Scientist: What is the target?

Colleague: A protein from the TACK group of archaea, containing a dinitrogenase iron-molybdenum cofactor biosynthesis domain. Our sequence may cover just one domain. The site combines loops, strands and helices.

Scientist: The target sequence is: MEKIAIPAKGPEGLDALTFGQPIYAPFFTIVTIEGGEVKEVEVIRNPASALLPYRGPSLASWLKHMGVSVVIAISFPEDVIYSLTSWGIKPVFIVGKRVRELLEAYLSALK

The starting antibody Fv is: VH: EVQLQESGPGLVKPSETLSLTCTVSGDSITNHFGNWIRQPPGRALEWMGYIDIFGHTQYSLSLRSRITISRDTSKNQYSLRLSSVTAADTAMYYCALLDYKWGVLAYWGQGTTVTVSS VL: DIVLTQSPSSLSASVGDRVTITCRASESIDKYGVNDLHWFQQKPGKAPKLLIYLADSLQSGVPSRFSGSGSGTDFTLTISSLQPEDFATYYCQQSSDFSITFGQGTKLEIK

The two are predicted to dock like this:
Amino acid sequence: MEKIAIPAKGPEGLDALTFGQPIYAPFFTIVTIEGGEVKEVEVIRNPASALLPYRGPSLASWLKHMGVSVVIAISFPEDVIYSLTSWGIKPVFIVGKRVRELLEAYLSALK
Amino acid sequence: EVQLQESGPGLVKPSETLSLTCTVSGDSITNHFGNWIRQPPGRALEWMGYIDIFGHTQYSLSLRSRITISRDTSKNQYSLRLSSVTAADTAMYYCALLDYKWGVLAYWGQGTTVTVSS
Amino acid sequence: DIVLTQSPSSLSASVGDRVTITCRASESIDKYGVNDLHWFQQKPGKAPKLLIYLADSLQSGVPSRFSGSGSGTDFTLTISSLQPEDFATYYCQQSSDFSITFGQGTKLEIK
């Protein structure tokens, strides 16, 4: 079982436009994968964008608290890569417009 | 179901420390920001501060020299201490949880009145 | 701290009326199209109740006669057809700058 976070511009889940990088994303779409299949999709308001003053490290530790092991985005600031990997979270670079596109490309690469 | 209950002395003498406890049931406080909000009689709501899921605090500018918010995860409780109280600190005191999924104050206690008087 | 100013401070209205309450922020709270501006109803002797979150999202269990709109610095709570149980004080609240502030409140009296 794997939990994946993808930065999103809105709360539309897999149909949301992705946000260009994770640190200021208004939302995350959180996807639970089991056996290569999507089991659950959840949307959360990113607390690092509004409520947590130490954005990169706070994002990484908050995602770890949620049980996230992978973040998929079209770009990552270097300090965010460092923060994610220090918490054991894998940053994965995938180009796309919608959250679904990033997720499907990731799942295809696992096969 | 998440529920909150404030407790503590209803009467505090001027210059002393106001101390309140918020007991949370139905979920772990490690999943929420714990907030304290007060309301003087007939007046507006005033946010005092929160403690985040990592135990770090943010306080309102007007109170930050006198306020301490803490938590005890083993008792699932938040605490408020406000030092050097005056009559201006007489209010209804609420604890409330930020739902970290949406960042909103969705869960409130019923409140407890504290009077600062000789 | 961001100051929220509500207008009017009080009003009287009849059952069935359309009521509009405004909230103005001292600086923009817009972050990438998301506004952490929320509306609460408080009845005498009771804790505040969340009505609207993120400017325009209706909280679960809140009647659809309540709606929110606005962005940046100017926000509006609307009650489309006032009911007797809507007698209360209404507050706006923001959480966009690592602090939380409330407006001064709007007392709504039913004629």

Numbering runs sequentially along each chain. Where does the antibody sit?

Colleague: Across target residues around F19 to F27, E42 to P53, and S61 to M66. Binder residues will carry a VH or VL label. Every structure and effect on binding here is predicted, not measured. Each step builds on the best design so far and is compared with it.

Scientist: Take VL Y32F with VL S95M. The tyrosine rests against target F19 and Y24, while the serine grazes A50 and L51.

Colleague: The modelled interaction gets much weaker, with no reliable pose. Losing the hydroxyl or crowding in a methionine could be responsible. Both are dropped.

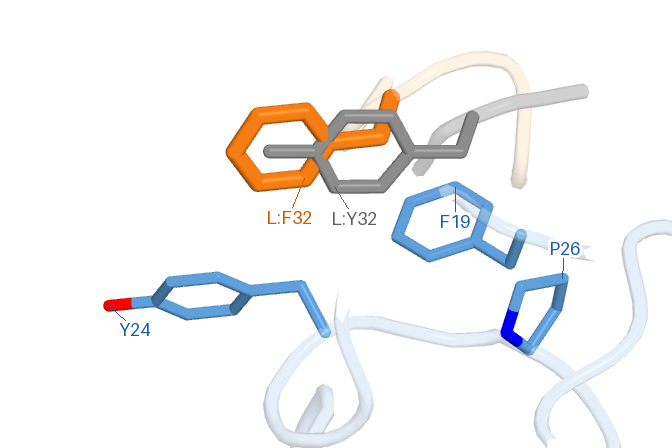
VL Y32F near F19, Y24 and P26, with the old side chain gray, the new one orange and target residues blue. Here and below, any dashes link polar atoms that lie close in one sampled model; the text goes by what most predictions agree on, which may be fewer bonds.

Scientist: What about VL L54I, where leucine lies against target F27?

Colleague: It comes out behind in the prediction, and its placement is uncertain. Isoleucine branches closer to the backbone, which may fit that ring less well.

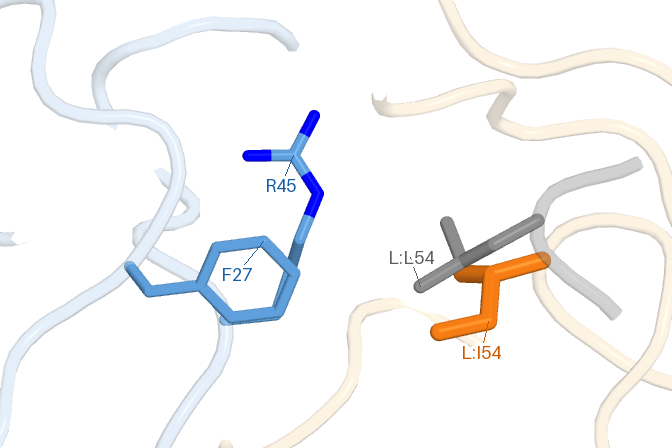
VL L54I with target F27 and R45.

Scientist: And VL Y32I with VL S96K? The tyrosine contacts target F19 and Y24, and the serine brushes A50.

Colleague: This pair falls far behind in the prediction, without a dependable structure. Either the lost ring or the added charge might be the cause.

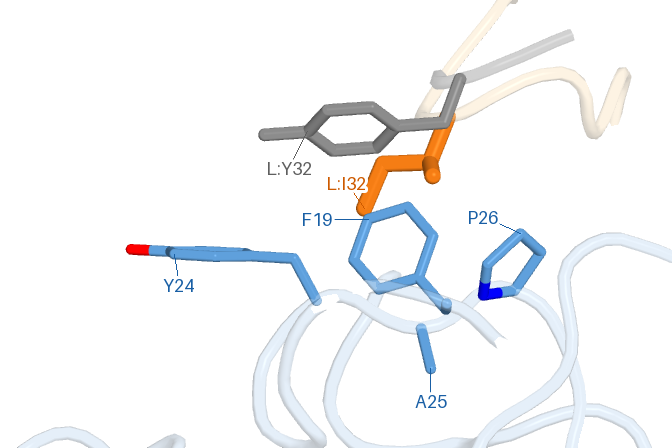
VL Y32I overlaid on the earlier pose, with target F19, Y24 and P26.

Scientist: VH I53 leans on target H65, and VH Y100 on M66. What do VH I53V and VH Y100D do?

Colleague: They make the modelled interaction much weaker, and no clear pose emerges. Both shrink a packing side chain, and aspartate puts charge beside a methionine, but their effects can't be separated.

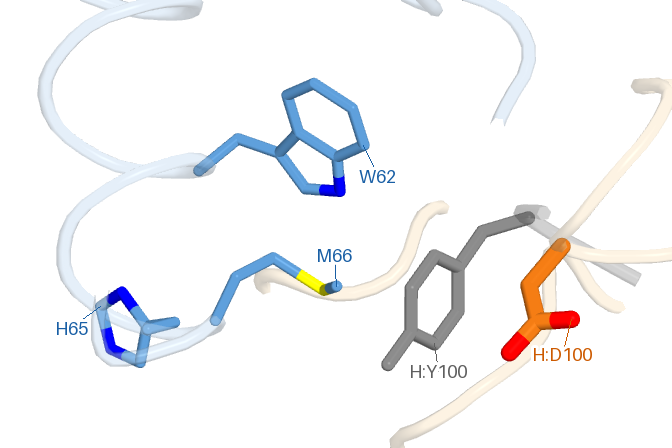
VH Y100D with target W62, H65 and M66.

Scientist: How about VH F54Y alone? The phenylalanine sits against target S61 and W62.

Colleague: It comes out far behind in the prediction, with no trustworthy pose. Perhaps there is no room to extend that ring by a hydroxyl.

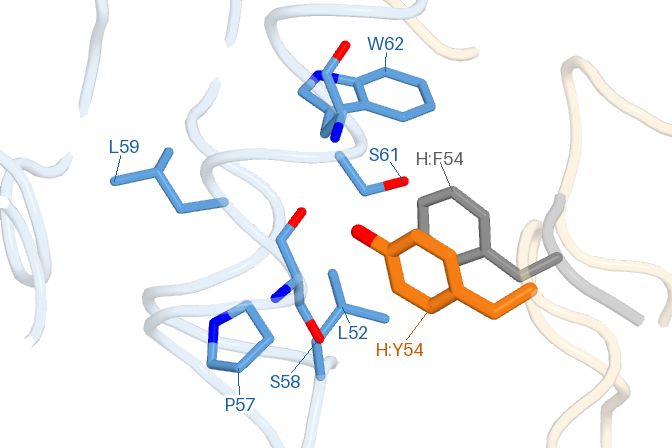
VH F54Y with target L52, S61 and W62.

Scientist: VH L98 only skims target L51. What happens with VH L98F?

Colleague: The modelled interaction gets stronger, so this becomes the best design so far. The ring now packs against L51, probably filling hydrophobic space that leucine left open. Target R55 also loses its contact with VL F98 and its closeness to the like-charged VL K31, which may ease repulsion.

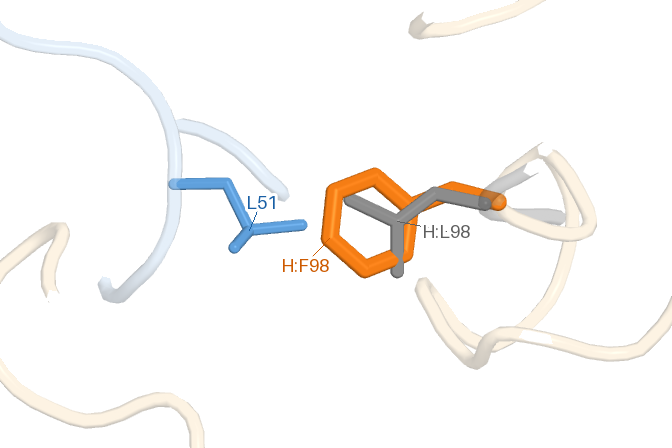
VH L98F with target L51.

Scientist: Consider VH Y50W with VL Y32L. VH Y50 touches target L51 and hydrogen-bonds to its backbone, while VL Y32 contacts F19 and Y24.

Colleague: The prediction puts this far behind and settles on no convincing pose. Tryptophan lacks the hydroxyl that likely makes that bond, though the leucine could also contribute.

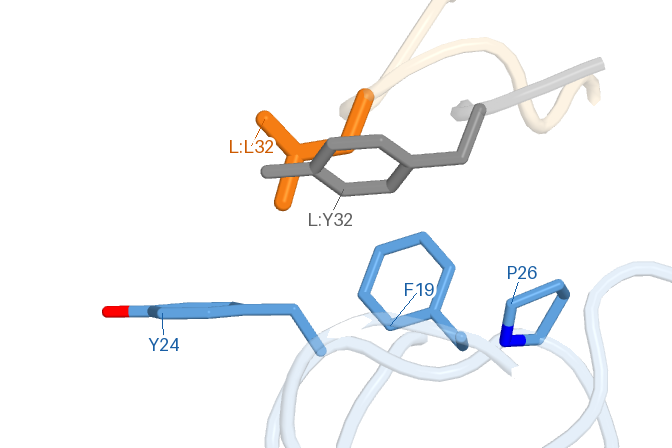
VL Y32L with target F19, Y24 and P26.

Scientist: What of VH G103Q with VL Y32N? The glycine hardly reaches target L51, and the tyrosine still lies on F19 and Y24.

Colleague: They come out ahead in the prediction, and both are kept. VH Q103 packs against target R45, P47 and L51, while VL N32 retains contact with F19. Filling the space beside the glycine plausibly helps, but neither mutation is tested alone.

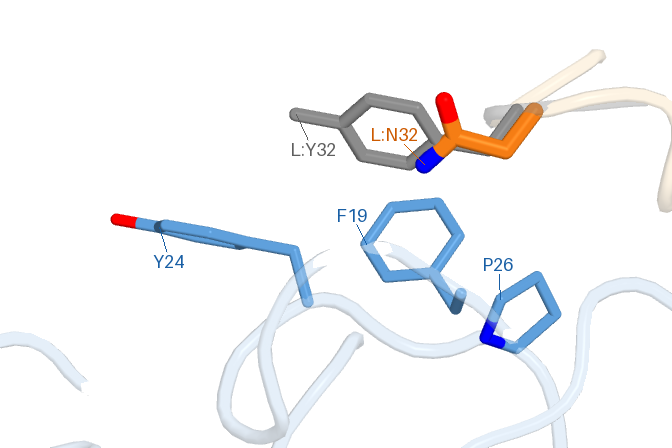
VL Y32N with target F19, Y24 and P26.

Scientist: Now VH F54Y with VH Y100F. VH F54 contacts target L52, S61 and W62. VH Y100 touches I44 and M66 and hydrogen-bonds to E42.

Colleague: The modelled interaction gets much weaker, leaving no reliable geometry. Phenylalanine would forfeit a hydroxyl bond to E42, but VH F54Y was already damaging alone and may suffice to explain this.

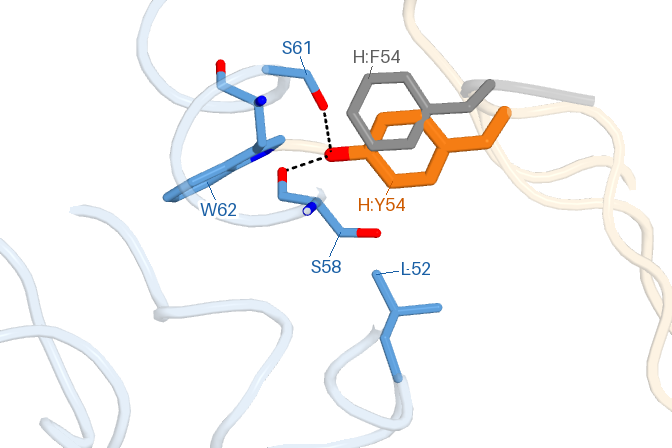
VH F54Y with target L52, S61 and W62.

Scientist: VH D52 rests against target L52. How does VH D52G fare?

Colleague: Far behind in the prediction, with the pose unresolved. Glycine removes the contacting side chain and may also loosen CDR-H2.

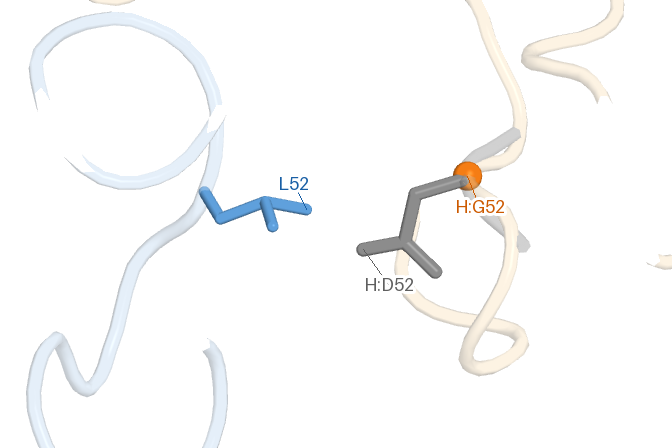
VH D52G overlaid on the earlier pose, with target L52.

Scientist: And VH Y50E with VL N32R? The tyrosine has its packing and backbone bond with target L51, and the asparagine touches F19.

Colleague: Together they leave the modelled interaction much weaker, with no credible pose. Each brings charge to a largely nonpolar patch, so either could be costly.

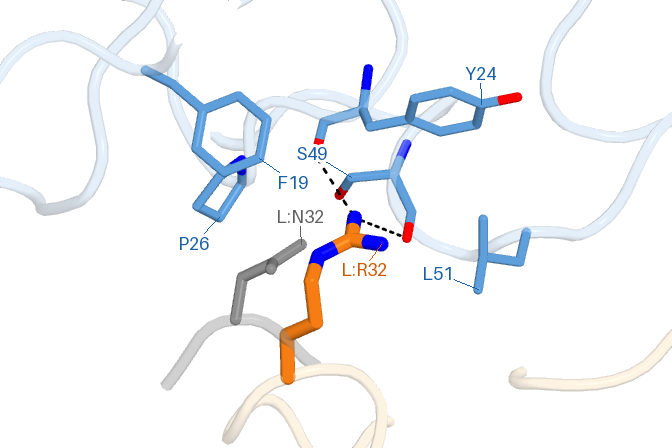
VL N32R with target F19, Y24 and P26.

Scientist: VL D36 forms a salt bridge with target R45. VL F98 lies along A50 to P53, bonding backbone to backbone with A50. What about VL D36Q with VL F98M?

Colleague: That design comes out far behind in the prediction and can't be placed with confidence. It gives up both a negative charge and a flat packing surface, and either loss may matter.

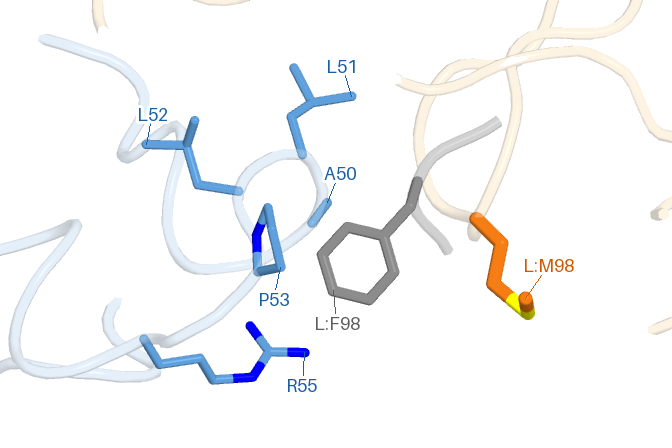
VL F98M overlaid on the earlier pose, with target A50, L51, L52 and P53.

Scientist: Take VH F54S with VL V34A. The phenylalanine contacts target L52, S61 and W62, and the valine P26, F27 and R45.

Colleague: The modelled interaction gets stronger, making this the best design so far. VH S54 hydrogen-bonds to target S61, and VL A34 keeps F27. VL N32 gains packing on P26 and a hydrogen bond to the Y24 backbone, while VH W102 loses a contact with P11. The smaller side chains may let the loops settle better, though neither earns separate credit.

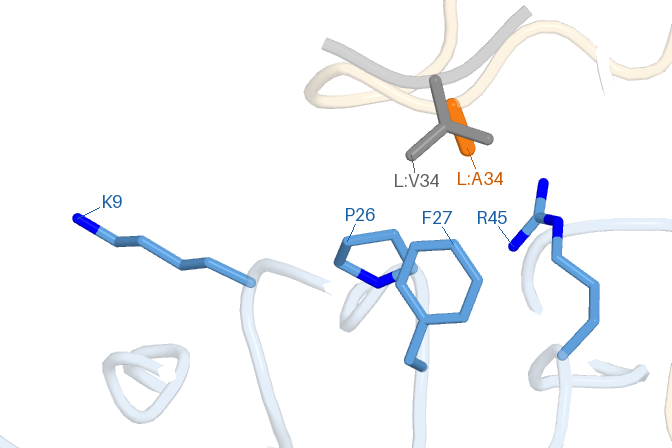
VL V34A with target P26, F27 and R45.

Scientist: VL F98 now packs against target P53. What does VL F98V do?

Colleague: It comes out behind in the prediction. Valine merely brushes L52 and is probably too short to replace the ring against the proline.

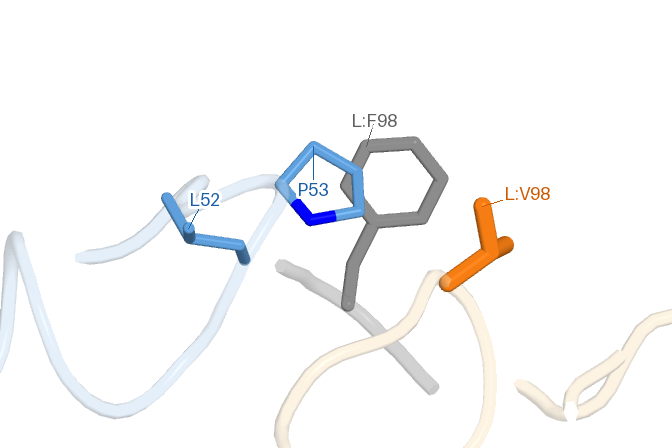
VL F98V with target L52 and P53, the old binder overlaid on the new pose.

Scientist: How about VH S54F with VL S96A? The VH serine hydrogen-bonds to target S61, and the VL serine grazes A50.

Colleague: The modelled interaction gets much weaker. The restored ring packs on L52 and S61 without that bond, and the alanine still grazes A50. VL N32 loses its contacts with F19, Y24 and P26. Bulk at VH 54 may shift the whole antibody, although the alanine's role is unknown.

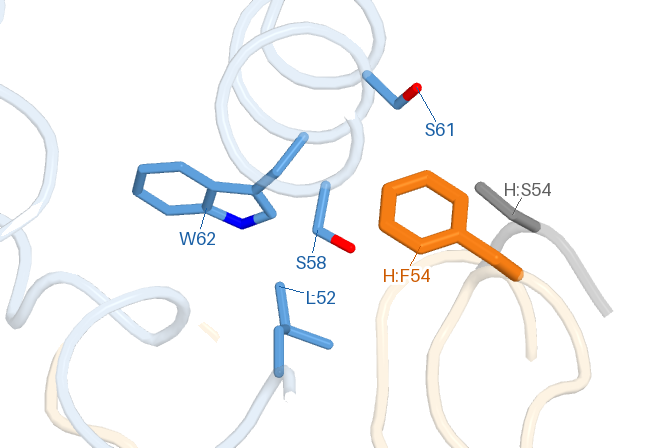
VH S54F with target L52, S61 and W62.

Scientist: And VL A34V with VL S96A? The alanine touches target F27, and the serine brushes A50.

Colleague: Here the design comes out behind in the prediction. Valine again contacts P26, F27 and R45, and VL A96 brushes A50, but VL N32 loses P26. Valine may displace that neighbour. However, VL S96A appears in both this step and the previous one, so it could contribute to both losses.

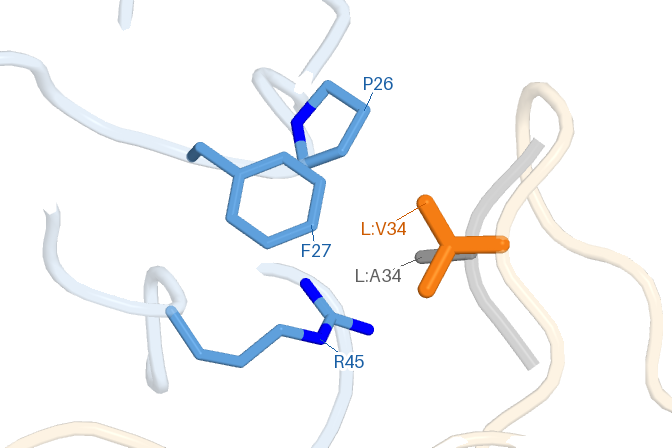
VL A34V with target P26, F27 and R45.

Scientist: What happens with VL D36N alone, at the salt bridge to target R45?

Colleague: The modelled interaction gets much weaker, and no dependable pose remains. Asparagine is nearly the same size but neutral, which suggests that the charge matters.

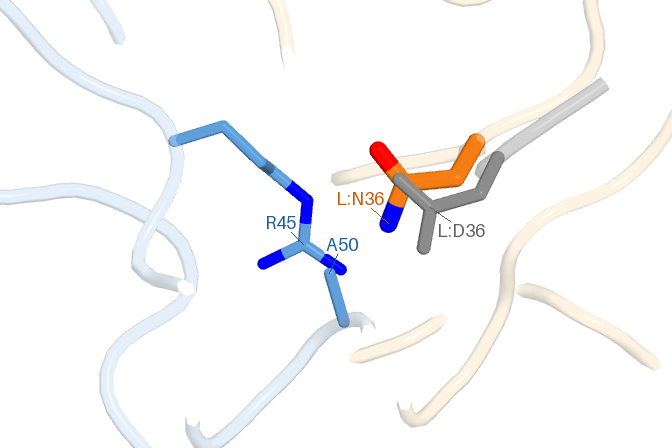
VL D36N overlaid on the earlier pose, with target R45 and A50.

Scientist: Consider VH N31W with VH I53V. The asparagine hydrogen-bonds to target H65, and the isoleucine packs on W62 and H65.

Colleague: They land far behind in the prediction. Tryptophan keeps a bond to H65 and packs against it and W62, but valine makes no stable target contact. VL N32 also loses its Y24 bond and P26 contact. The large ring may shift the pose, or the shorter valine may leave a gap.

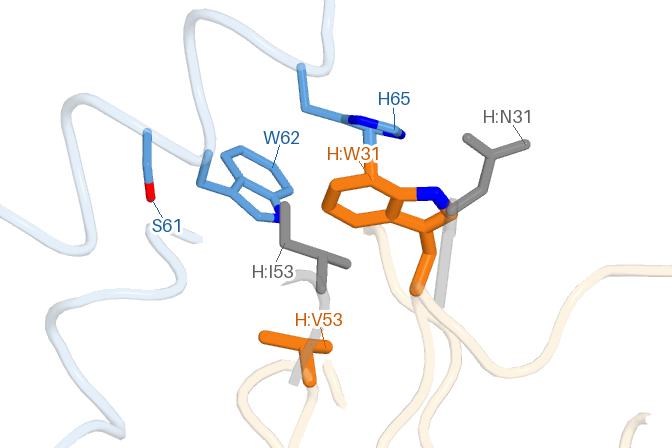
VH N31W and VH I53V with target S61, W62 and H65.

Scientist: Which design is best overall?

Colleague: The one carrying VH F54S, L98F and G103Q with VL Y32N and V34A. It comes out far ahead of the start in the prediction, with moderate confidence in its interface.

Its sequence is: VH: EVQLQESGPGLVKPSETLSLTCTVSGDSITNHFGNWIRQPPGRALEWMGYIDISGHTQYSLSLRSRITISRDTSKNQYSLRLSSVTAADTAMYYCALFDYKWQVLAYWGQGTTVTVSS VL: DIVLTQSPSSLSASVGDRVTITCRASESIDKNGANDLHWFQQKPGKAPKLLIYLADSLQSGVPSRFSGSGSGTDFTLTISSLQPEDFATYYCQQSSDFSITFGQGTKLEIK

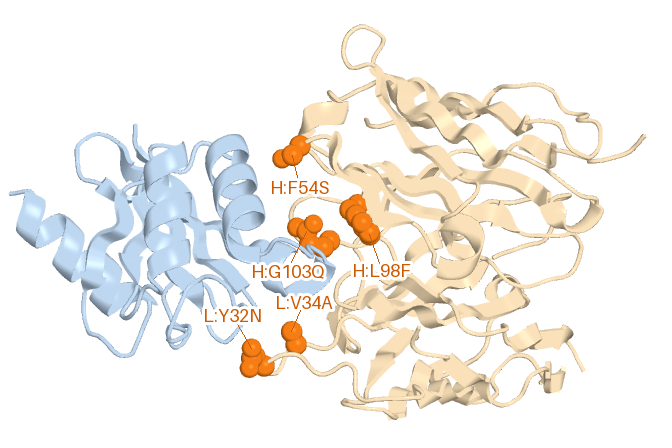
The final complex, with the target pale blue, the binder pale orange and side chains that differ from the start as orange spheres.

Scientist: So what does this target want from a binder?

Colleague: The predictions favor close packing around target L51, supplied by aromatic VH F33 and F98, with VH Q103 alongside and VH Y50 bonding to the backbone. They favor a negative charge at VL 36 facing R45, a ring at VL 98 against P53, and leucine at VL 54.

CDR-H3 also holds the target's strands in the model. VH Y100 bonds to E42, VH K101 pairs with the R45 backbone, and VH W102 covers F27 and V43, although the latter two are never varied. At the helix, VH N31 bonds to H65 and VH I53 packs on W62 and H65.

Small side chains are favored at the edges: serine at VH 54 for S61, asparagine at VL 32 for the Y24 backbone, and alanine at VL 34 beside F27. These come from paired mutations, so their individual value is less certain. The predictions argue against neutralizing VL D36, reducing VH D52 to glycine, putting tyrosine at VH 54, or adding bulk where it may disturb contacts elsewhere.